# Shaping a nanobody against a Thermococcus methyltransferase

The target is a class I SAM-dependent methyltransferase from Thermococcus, or possibly one domain of it: MRKKFQEKHGFEPLDGHFLSVPIPTESADTVITTYAFHHVPDEEKEDAIKEMLRVLKPSGKIVIADVMFESEEEKMRIGEEDGLKEEIEDEYFVTVDKLRKICGKLGLECRFERVNRYVWIAELFTPDRKG

The starting binder is a nanobody of 124 residues: QVQLVESGGGLVQAGGSLRLSCAASRRVLDELDVAWFRQAPGKEREFVAKIDGFDDSTTYGDSVKGRFTISRDKGKNTVYLQMDSLKPEDTAVYYCAARLIGKRGLSPERFGYWGQGTQVTVSS

Predicted starting complex, target first:
């Protein structure tokens, strides 16, 4: 499984290395990160996405699977409802609305799927640049 | 805050079996990492087993691997620890602990929510 995945020029960044990925520019078909993006401080999330974009081939995509919330309001509401407020506040869980803003700023298209109460999958990709 | 409650502890003969349960005050256990720790008198808390909140993959401490099984009953908001082939060395207070998924590390400080513990005593 992992060997076939790597042969497609995809990879998963190690925890804490989003700002300087040791992979050549435009070398990956897909950049996948799972359960790690919430470690990136909020003010560094845009730069982390830019670095992931750097390593992608022009037609590639970024896949982020992590605990996310639709908005800061929902994040606070779920924390209260589920009794998880302190744990949620101790991390930098991204919100879908903030990720949409980053995508808009960087000229990316983005799609979101909610897998369950806490987990979302976000797909980020560049539209045709020569269009 | 979510509260966890362990049950099922007690006295059992060496070689016997016991099943612990962990329940929560909120219906969230089906999506959380849940772990069991134990603490014998005069010792630090020791990791026993963990079930992952997303895919239910399991991790075991070396001293219990092959004898203990952690499982989740989806829909019942409950996690179990089946303890087989019990030894006197398994005597301890057993704690249920939980956290949001995606976190790393198996030391006690990596878990934010804890039960009060249930005593397991294994006699010769």
């Amino acid at each position: 499984m992992r060997k076939k995945f790597q042969e497609k020029h995809g990879f998963e960044p190690l925890d804490g290395h989003f700002l300087s990925v040791p992979i050549p520019t435009e070398s990956a078909d897909t950049v996948i990160t799972t359960y790690a993006f919430h470690h990136v401080p909020d003010e560094e999330k845009e730069d982390a996405i830019k670095e992931m974009l750097r390593v992608l081939k022009p037609s590639g995509k970024i896949v982020i699977a992590d605990v996310m919330f639709e908005s800061e309001e929902e994040k606070m509401r779920i924390g209260e409802e589920d009794g998880l407020k302190e744990e949620i506040e101790d991390e930098y869980f991204v919100t879908v609305d903030k990720l949409r803003k980053i995508c808009g700023k960087l000229g990316l298209e983005c799609r979101f799927e909610r897998v369950n109460r806490y987990v979302w999958i976000a797909e980020l990709f560049t539209p045709d640049r020569k269009g | 805050q979510v509260q966890l409650v362990e049950s099922g502890g007690g006295l059992v003969q060496a070689g016997g079996s016991l099943r612990l349960s962990c329940a929560a005050s909120r219906r969230v256990l089906d999506e959380l990492d849940v772990a069991w720790f134990r603490q014998a008198p005069g010792k630090e808390r020791e990791f026993v087993a963990k079930i992952d909140g997303f895919d239910d993959s399991t991790t075991y401490g070396d001293s219990v691997k092959g004898r203990f099984t952690i499982s989740r009953d989806k829909g019942k908001n409950t996690v179990y620890l089946q303890m087989d082939s019990l030894k006197p060395e398994d005597t301890a207070v057993y704690y249920c602990a939980a956290r949001l998924i995606g976190k790393r590390g198996l030391s006690p400080e990596r878990f934010g929510y804890w039960g009060q513990g249930t005593q397991v005593t294994v006699s010769s």

All structures and binding effects described here are computed, not observed in an experiment. Residues are numbered sequentially along each chain, not by an antibody scheme.

The site on the target centres on a largely helical stretch from Glu80 to Ile88, rich in acidic side chains. Further acids, Asp15 and Glu91, accompany a set of hydrophobic and aromatic residues: Tyr35, Val67, Phe93, Tyr118 and Val119. The nanobody meets this surface with its N-terminus and all three binding loops, CDR1, CDR2 and CDR3. Each round mutates the running best, which at first is the starting design.

## Round 1: F54V

F54V ties with the running best in predicted binding. In CDR2, Phe54 rests against the target's Tyr35, Val115 and Val119, whereas the smaller valine only grazes Tyr35. Losing the ring costs nothing evident, which suggests that its packing contributes little here. The starting design stays.

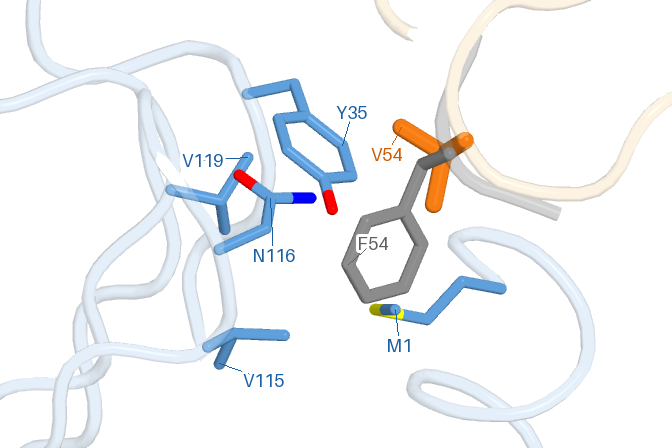
F54V near target Tyr35, Val115 and Val119, with the old side chain in gray, the new one in orange and the target's residues in blue. Each close-up shows one of several predicted models, with close polar atoms joined by dashes; some don't hold up in repeat predictions, and the text doesn't count them.

## Round 2: A98N + L100F

The predicted binding outlook for A98N + L100F is strongly negative. Both positions are in CDR3. Ala98 has no lasting contact with the target, but Leu100 nestles among target Leu84, Glu87, Ile88, Phe93 and Tyr118, and its backbone hydrogen-bonds to Glu87.

The variant cannot be placed reliably on the target and is dropped. Phenylalanine may be too bulky for this spot, though asparagine could also disturb the loop, and the two effects cannot be separated.

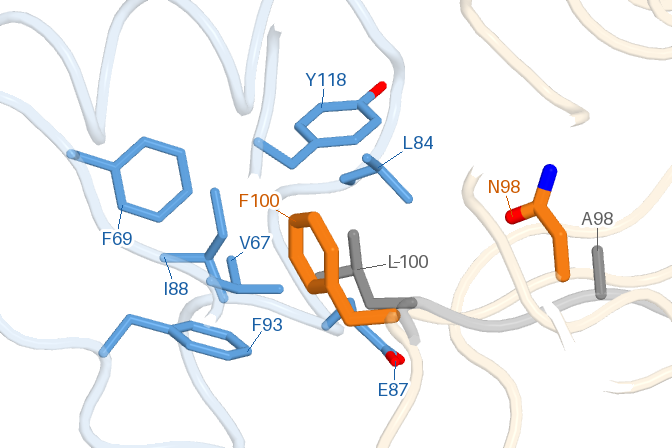
A98N + L100F, with target Leu84, Glu87, Ile88, Phe93 and Tyr118.

## Round 3: L100H

Binding under L100H is predicted to be severely impaired. No dependable binding geometry emerges, and this time position 100 alone is responsible. Histidine's flat, polar ring is probably a poor substitute for leucine among mostly nonpolar neighbours. Leu100 stays.

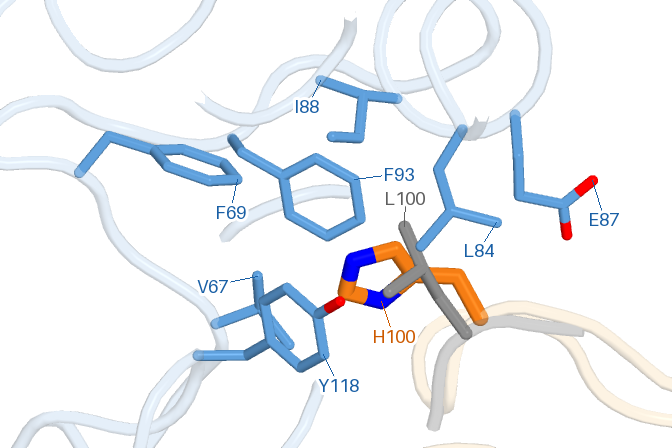
L100H, with target Leu84, Ile88, Phe93 and Tyr118.

## Round 4: L100K

L100K against the running best gives a large predicted advantage to the running best. Again the complex is too uncertain for new contacts to be read. A positive charge might seem suitable near target Glu87, but leucine's surroundings are largely hydrophobic, and burying a charge there is likely to be costly. The mutation is dropped.

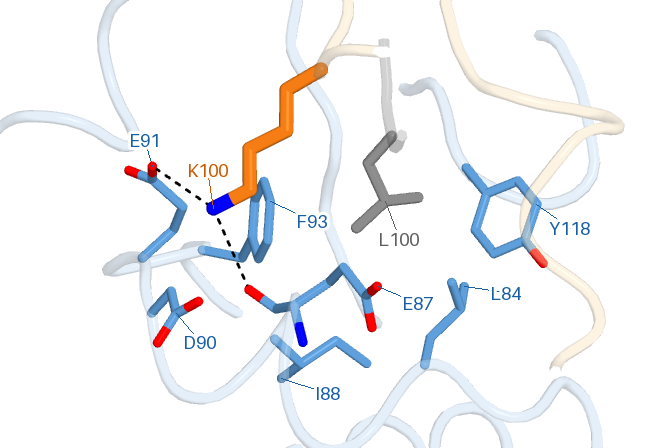
L100K, with target Leu84, Glu87, Ile88, Glu91 and Phe93.

## Round 5: L100I

The outlook for L100I is neutral in predicted binding. Isoleucine keeps the backbone hydrogen bond to target Glu87 and the packing against Glu87, Ile88, Phe93 and Tyr118, giving up only Leu84. Taken together, the substitutions suggest that this position needs an aliphatic side chain of about leucine's size, with some freedom in branching. With no gain, Leu100 is retained.

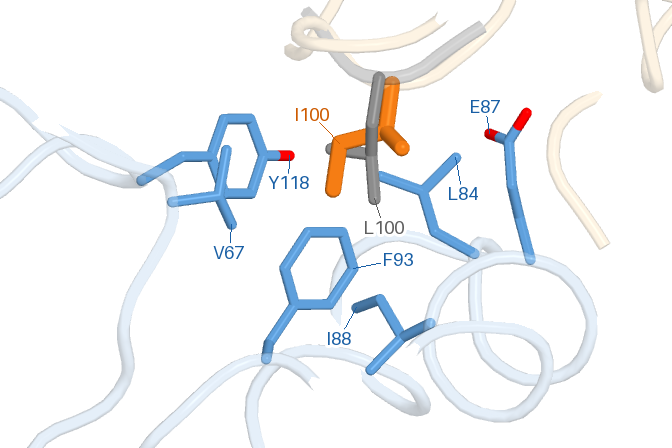
L100I, with target Leu84, Glu87, Ile88, Phe93 and Tyr118.

## Round 6: R26W

Binding under R26W is predicted to be impaired. Arg26, in CDR1, hydrogen-bonds to the backbone of target Glu80 and Glu81 and lies against Asp82. A long, positively charged hydrogen-bond donor suits backbone carbonyls in such acidic surroundings. Tryptophan is rigid and neutral and probably cannot do the same job, although its placement is too uncertain to inspect. Arg26 stays.

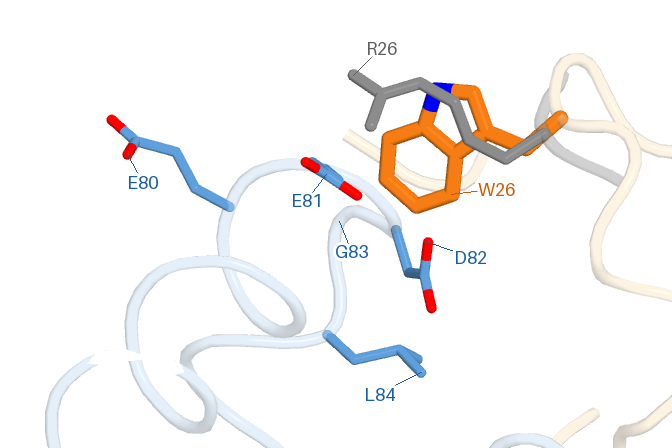
R26W, with target Glu80, Glu81 and Asp82.

## Round 7: I101P

I101P has the predicted advantage over the running best. Ile101, in CDR3, touches target Tyr35, Val67 and Val119, while proline keeps only Val67. Elsewhere, binder Arg104 gains a salt bridge to target Glu12, and binder Leu100 loses contact with target Ile88.

Reduced packing does not explain a gain. The salt bridge may help, or proline, whose ring restricts the backbone, may hold CDR3 in a shape suited to the site. I101P is carried forward.

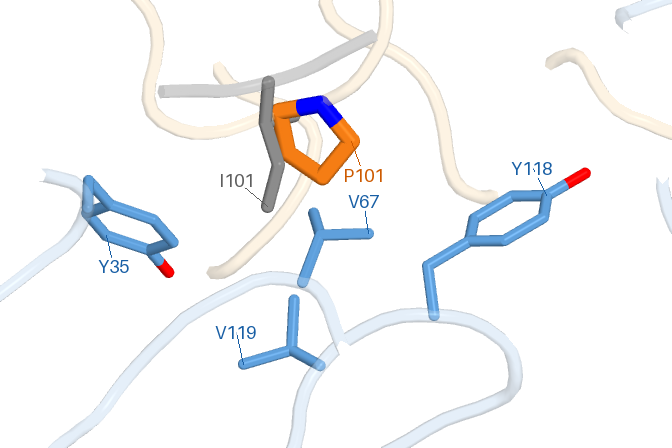
I101P, with target Tyr35, Val67 and Val119.

## Round 8: D30G + E31Y

The predicted binding outlook for D30G + E31Y is positive. Neither aspartate nor glycine at position 30 in CDR1 holds a steady contact. Tyr31 lies against target Asn116, Arg117 and Tyr118, as Glu31 does in the running best. The salt bridge from binder Arg104 to Glu12 disappears, as does a hydrogen bond from binder Tyr113 to the backbone of target Leu84.

Tyrosine offers a broader packing surface, and the pair removes two negative charges from a binder facing an acidic site. Either could help, so neither mutation gets sole credit. Both join the running best.

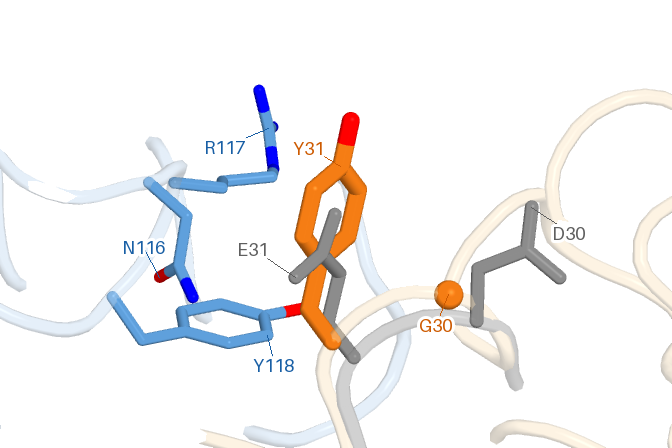
D30G + E31Y, with target Asn116, Arg117 and Tyr118.

## Round 9: L32V + G53S

Binding under L32V + G53S is predicted to be preserved. In CDR1, Leu32 reaches target Leu84 and Tyr118, while the shorter valine reaches only Tyr118. In CDR2, Gly53 brushes target Asn116, and serine makes no regular contact. Target Val119 trades binder Phe54 for Pro101, which also picks up Tyr35. These small losses and gains may cancel, and the pair is not kept.

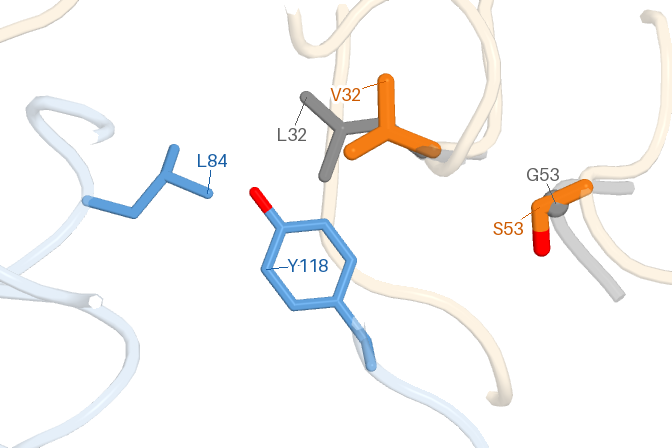
L32V + G53S, with target Leu84 and Tyr118.

## Round 10: Y31T + Y113L

Y31T + Y113L falls behind the running best in predicted binding. Thr31 keeps target Asn116 and Tyr118 but loses Arg117. At the end of CDR3, Tyr113 lies against target Leu84 and Glu87, whereas leucine keeps only Leu84.

The nanobody also shifts. Its framework residues Gln1 and Val2 form backbone hydrogen bonds with target Glu81 and Asp82, replacing the one from Val2 to Gly83, and Arg26 loses its hydrogen bonds to Glu80 and Glu81. One or both tyrosines may help to seat the binder, and both are retained.

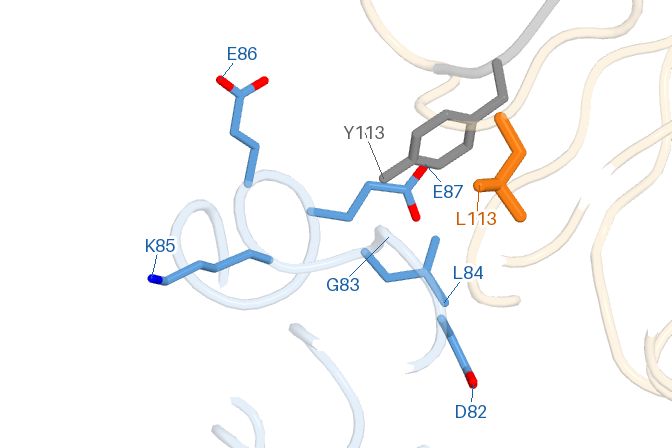
Y113L, with target Leu84, Glu87 and their neighbours.

## Round 11: V28Y + Y31E

For V28Y + Y31E, the predicted outlook is strongly negative. Val28, in CDR1, sits against target Asp82, but tyrosine contacts Arg117 instead, and binder Arg26 also loses Asp82. Glu31 keeps the same partners as Tyr31 and adds a hydrogen bond to the backbone of Arg117, while binder Leu100 regains target Leu84.

Added contacts do not guarantee a better prediction. The bulky ring may loosen CDR1's hold on Asp82, and the restored negative charge may also hurt. The pair is dropped.

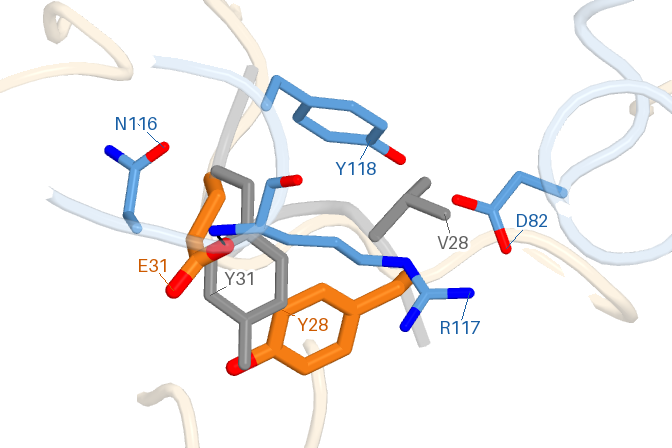
V28Y + Y31E, with target Asp82, Asn116, Arg117 and Tyr118.

## Round 12: F54V

Binding under F54V is now predicted to be improved. As in round 1, removing the ring gives up target Val115 and Val119, but valine now packs against Tyr35 instead of merely grazing it.

The background has since acquired Gly30, Tyr31 and Pro101, which may let a smaller residue settle better, although the contacts alone do not establish why. A mutation that ties in one context can be worth revisiting in another. F54V is carried forward.

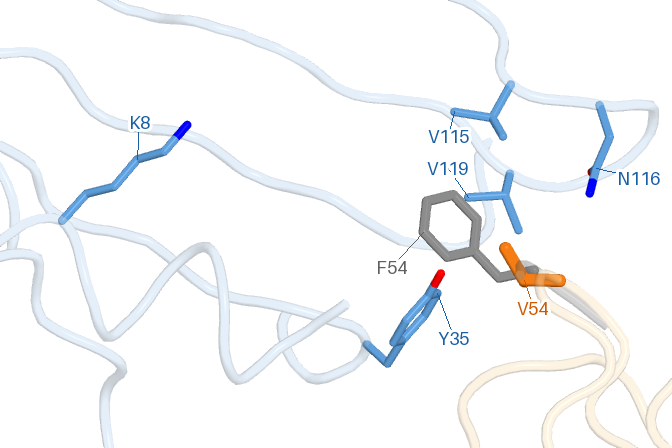
F54V, with target Lys8, Tyr35, Val115, Asn116 and Val119.

## Round 13: R26D + V54Q

R26D + V54Q trails the running best by a wide margin in predicted binding, and no reliable complex emerges. Aspartate cannot donate Arg26's hydrogen bonds, and it brings a negative charge toward target Glu80, Glu81 and Asp82. Glutamine replaces the nonpolar valine against target Tyr35. Round 6 makes the loss of arginine a likely cause, but V54Q may contribute. Neither is kept.

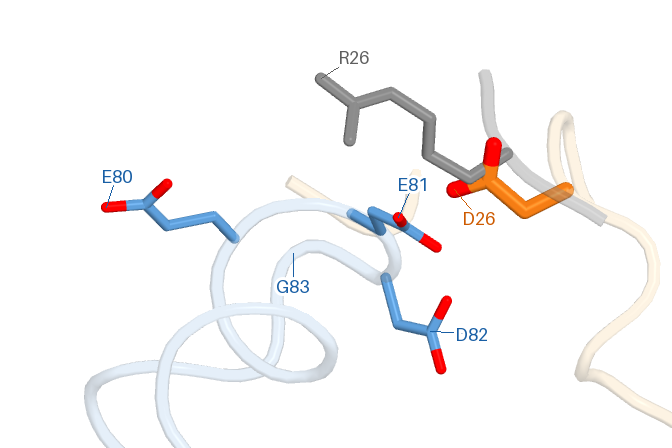
R26D, with target Glu80, Glu81 and Asp82.

## Round 14: R99K

The predicted binding outlook for R99K is neutral. Both basic residues at this CDR3 position only skim target Glu87. Binder Pro101 gains contact with target Val119, while binder Lys103 loses its salt bridge to Glu87. A swap that conserves charge at so marginal a contact seems to matter little, and Arg99 stays.

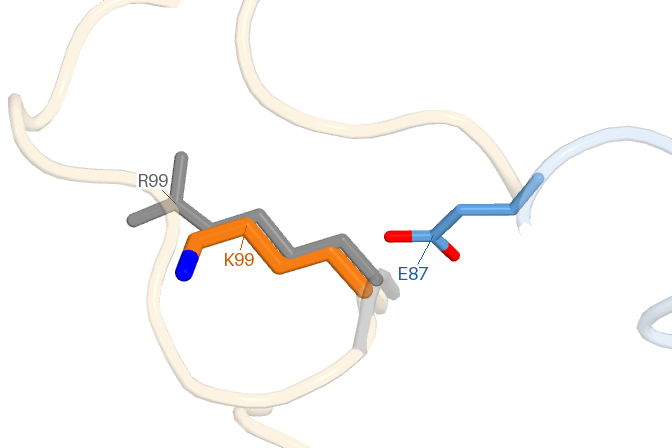
R99K, with target Glu87.

## Round 15: G102L

Binding under G102L is predicted to be preserved. Gly102, in CDR3, makes only glancing contact with target Arg2 and Tyr35. Leucine packs against Arg2, Asp66 and Val119, and binder Arg104 gains Tyr35. There is evidently room for a side chain, but the extra packing brings no clear benefit, perhaps because part of it is against charged residues. Gly102 stays.

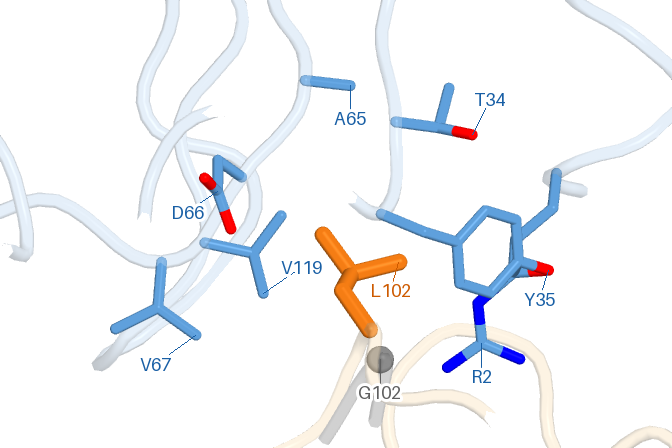
G102L, with target Arg2, Tyr35, Asp66 and Val119.

## The final design

The best design carries D30G + E31Y + F54V + I101P. It is predicted to bind far better than the start, with a confidently modelled interface.

Its sequence is: QVQLVESGGGLVQAGGSLRLSCAASRRVLGYLDVAWFRQAPGKEREFVAKIDGVDDSTTYGDSVKGRFTISRDKGKNTVYLQMDSLKPEDTAVYYCAARLPGKRGLSPERFGYWGQGTQVTVSS

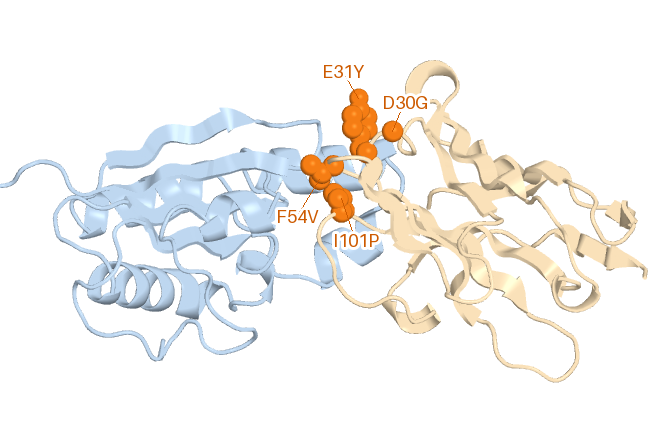
The final complex, with the target in pale blue, the binder in pale orange and the side chains that differ from the start as orange spheres.

## What this target wants from a binder

The predictions favor a leucine-sized aliphatic residue at binder position 100, against target Phe93 and Tyr118, and arginine at 26, hydrogen-bonding to the backbone of Glu80 and Glu81. They also favor proline at 101 beside Val67 and, in the later background, a compact valine at 54 against Tyr35. Gly30 and Tyr31 are favored as a pair, with the tyrosine lying along target residues 116 to 118.

Binder Val28 against Asp82 and Tyr113 against Leu84 and Glu87 look worth keeping, although each was changed only alongside another mutation. Binder Lys103 forms salt bridges with Glu87 and Glu91, and Arg104 with Asp15. These basic residues suit the acidic surface, as modelled, but neither was varied.

The predictions argue against polar or charged side chains at 100 and against replacing Arg26. Less certainly, they disfavor large rings at 28 or 100 and added negative charge in CDR1. Positions 32, 53, 99 and 102 tolerate the changes tried, without any predicted gain.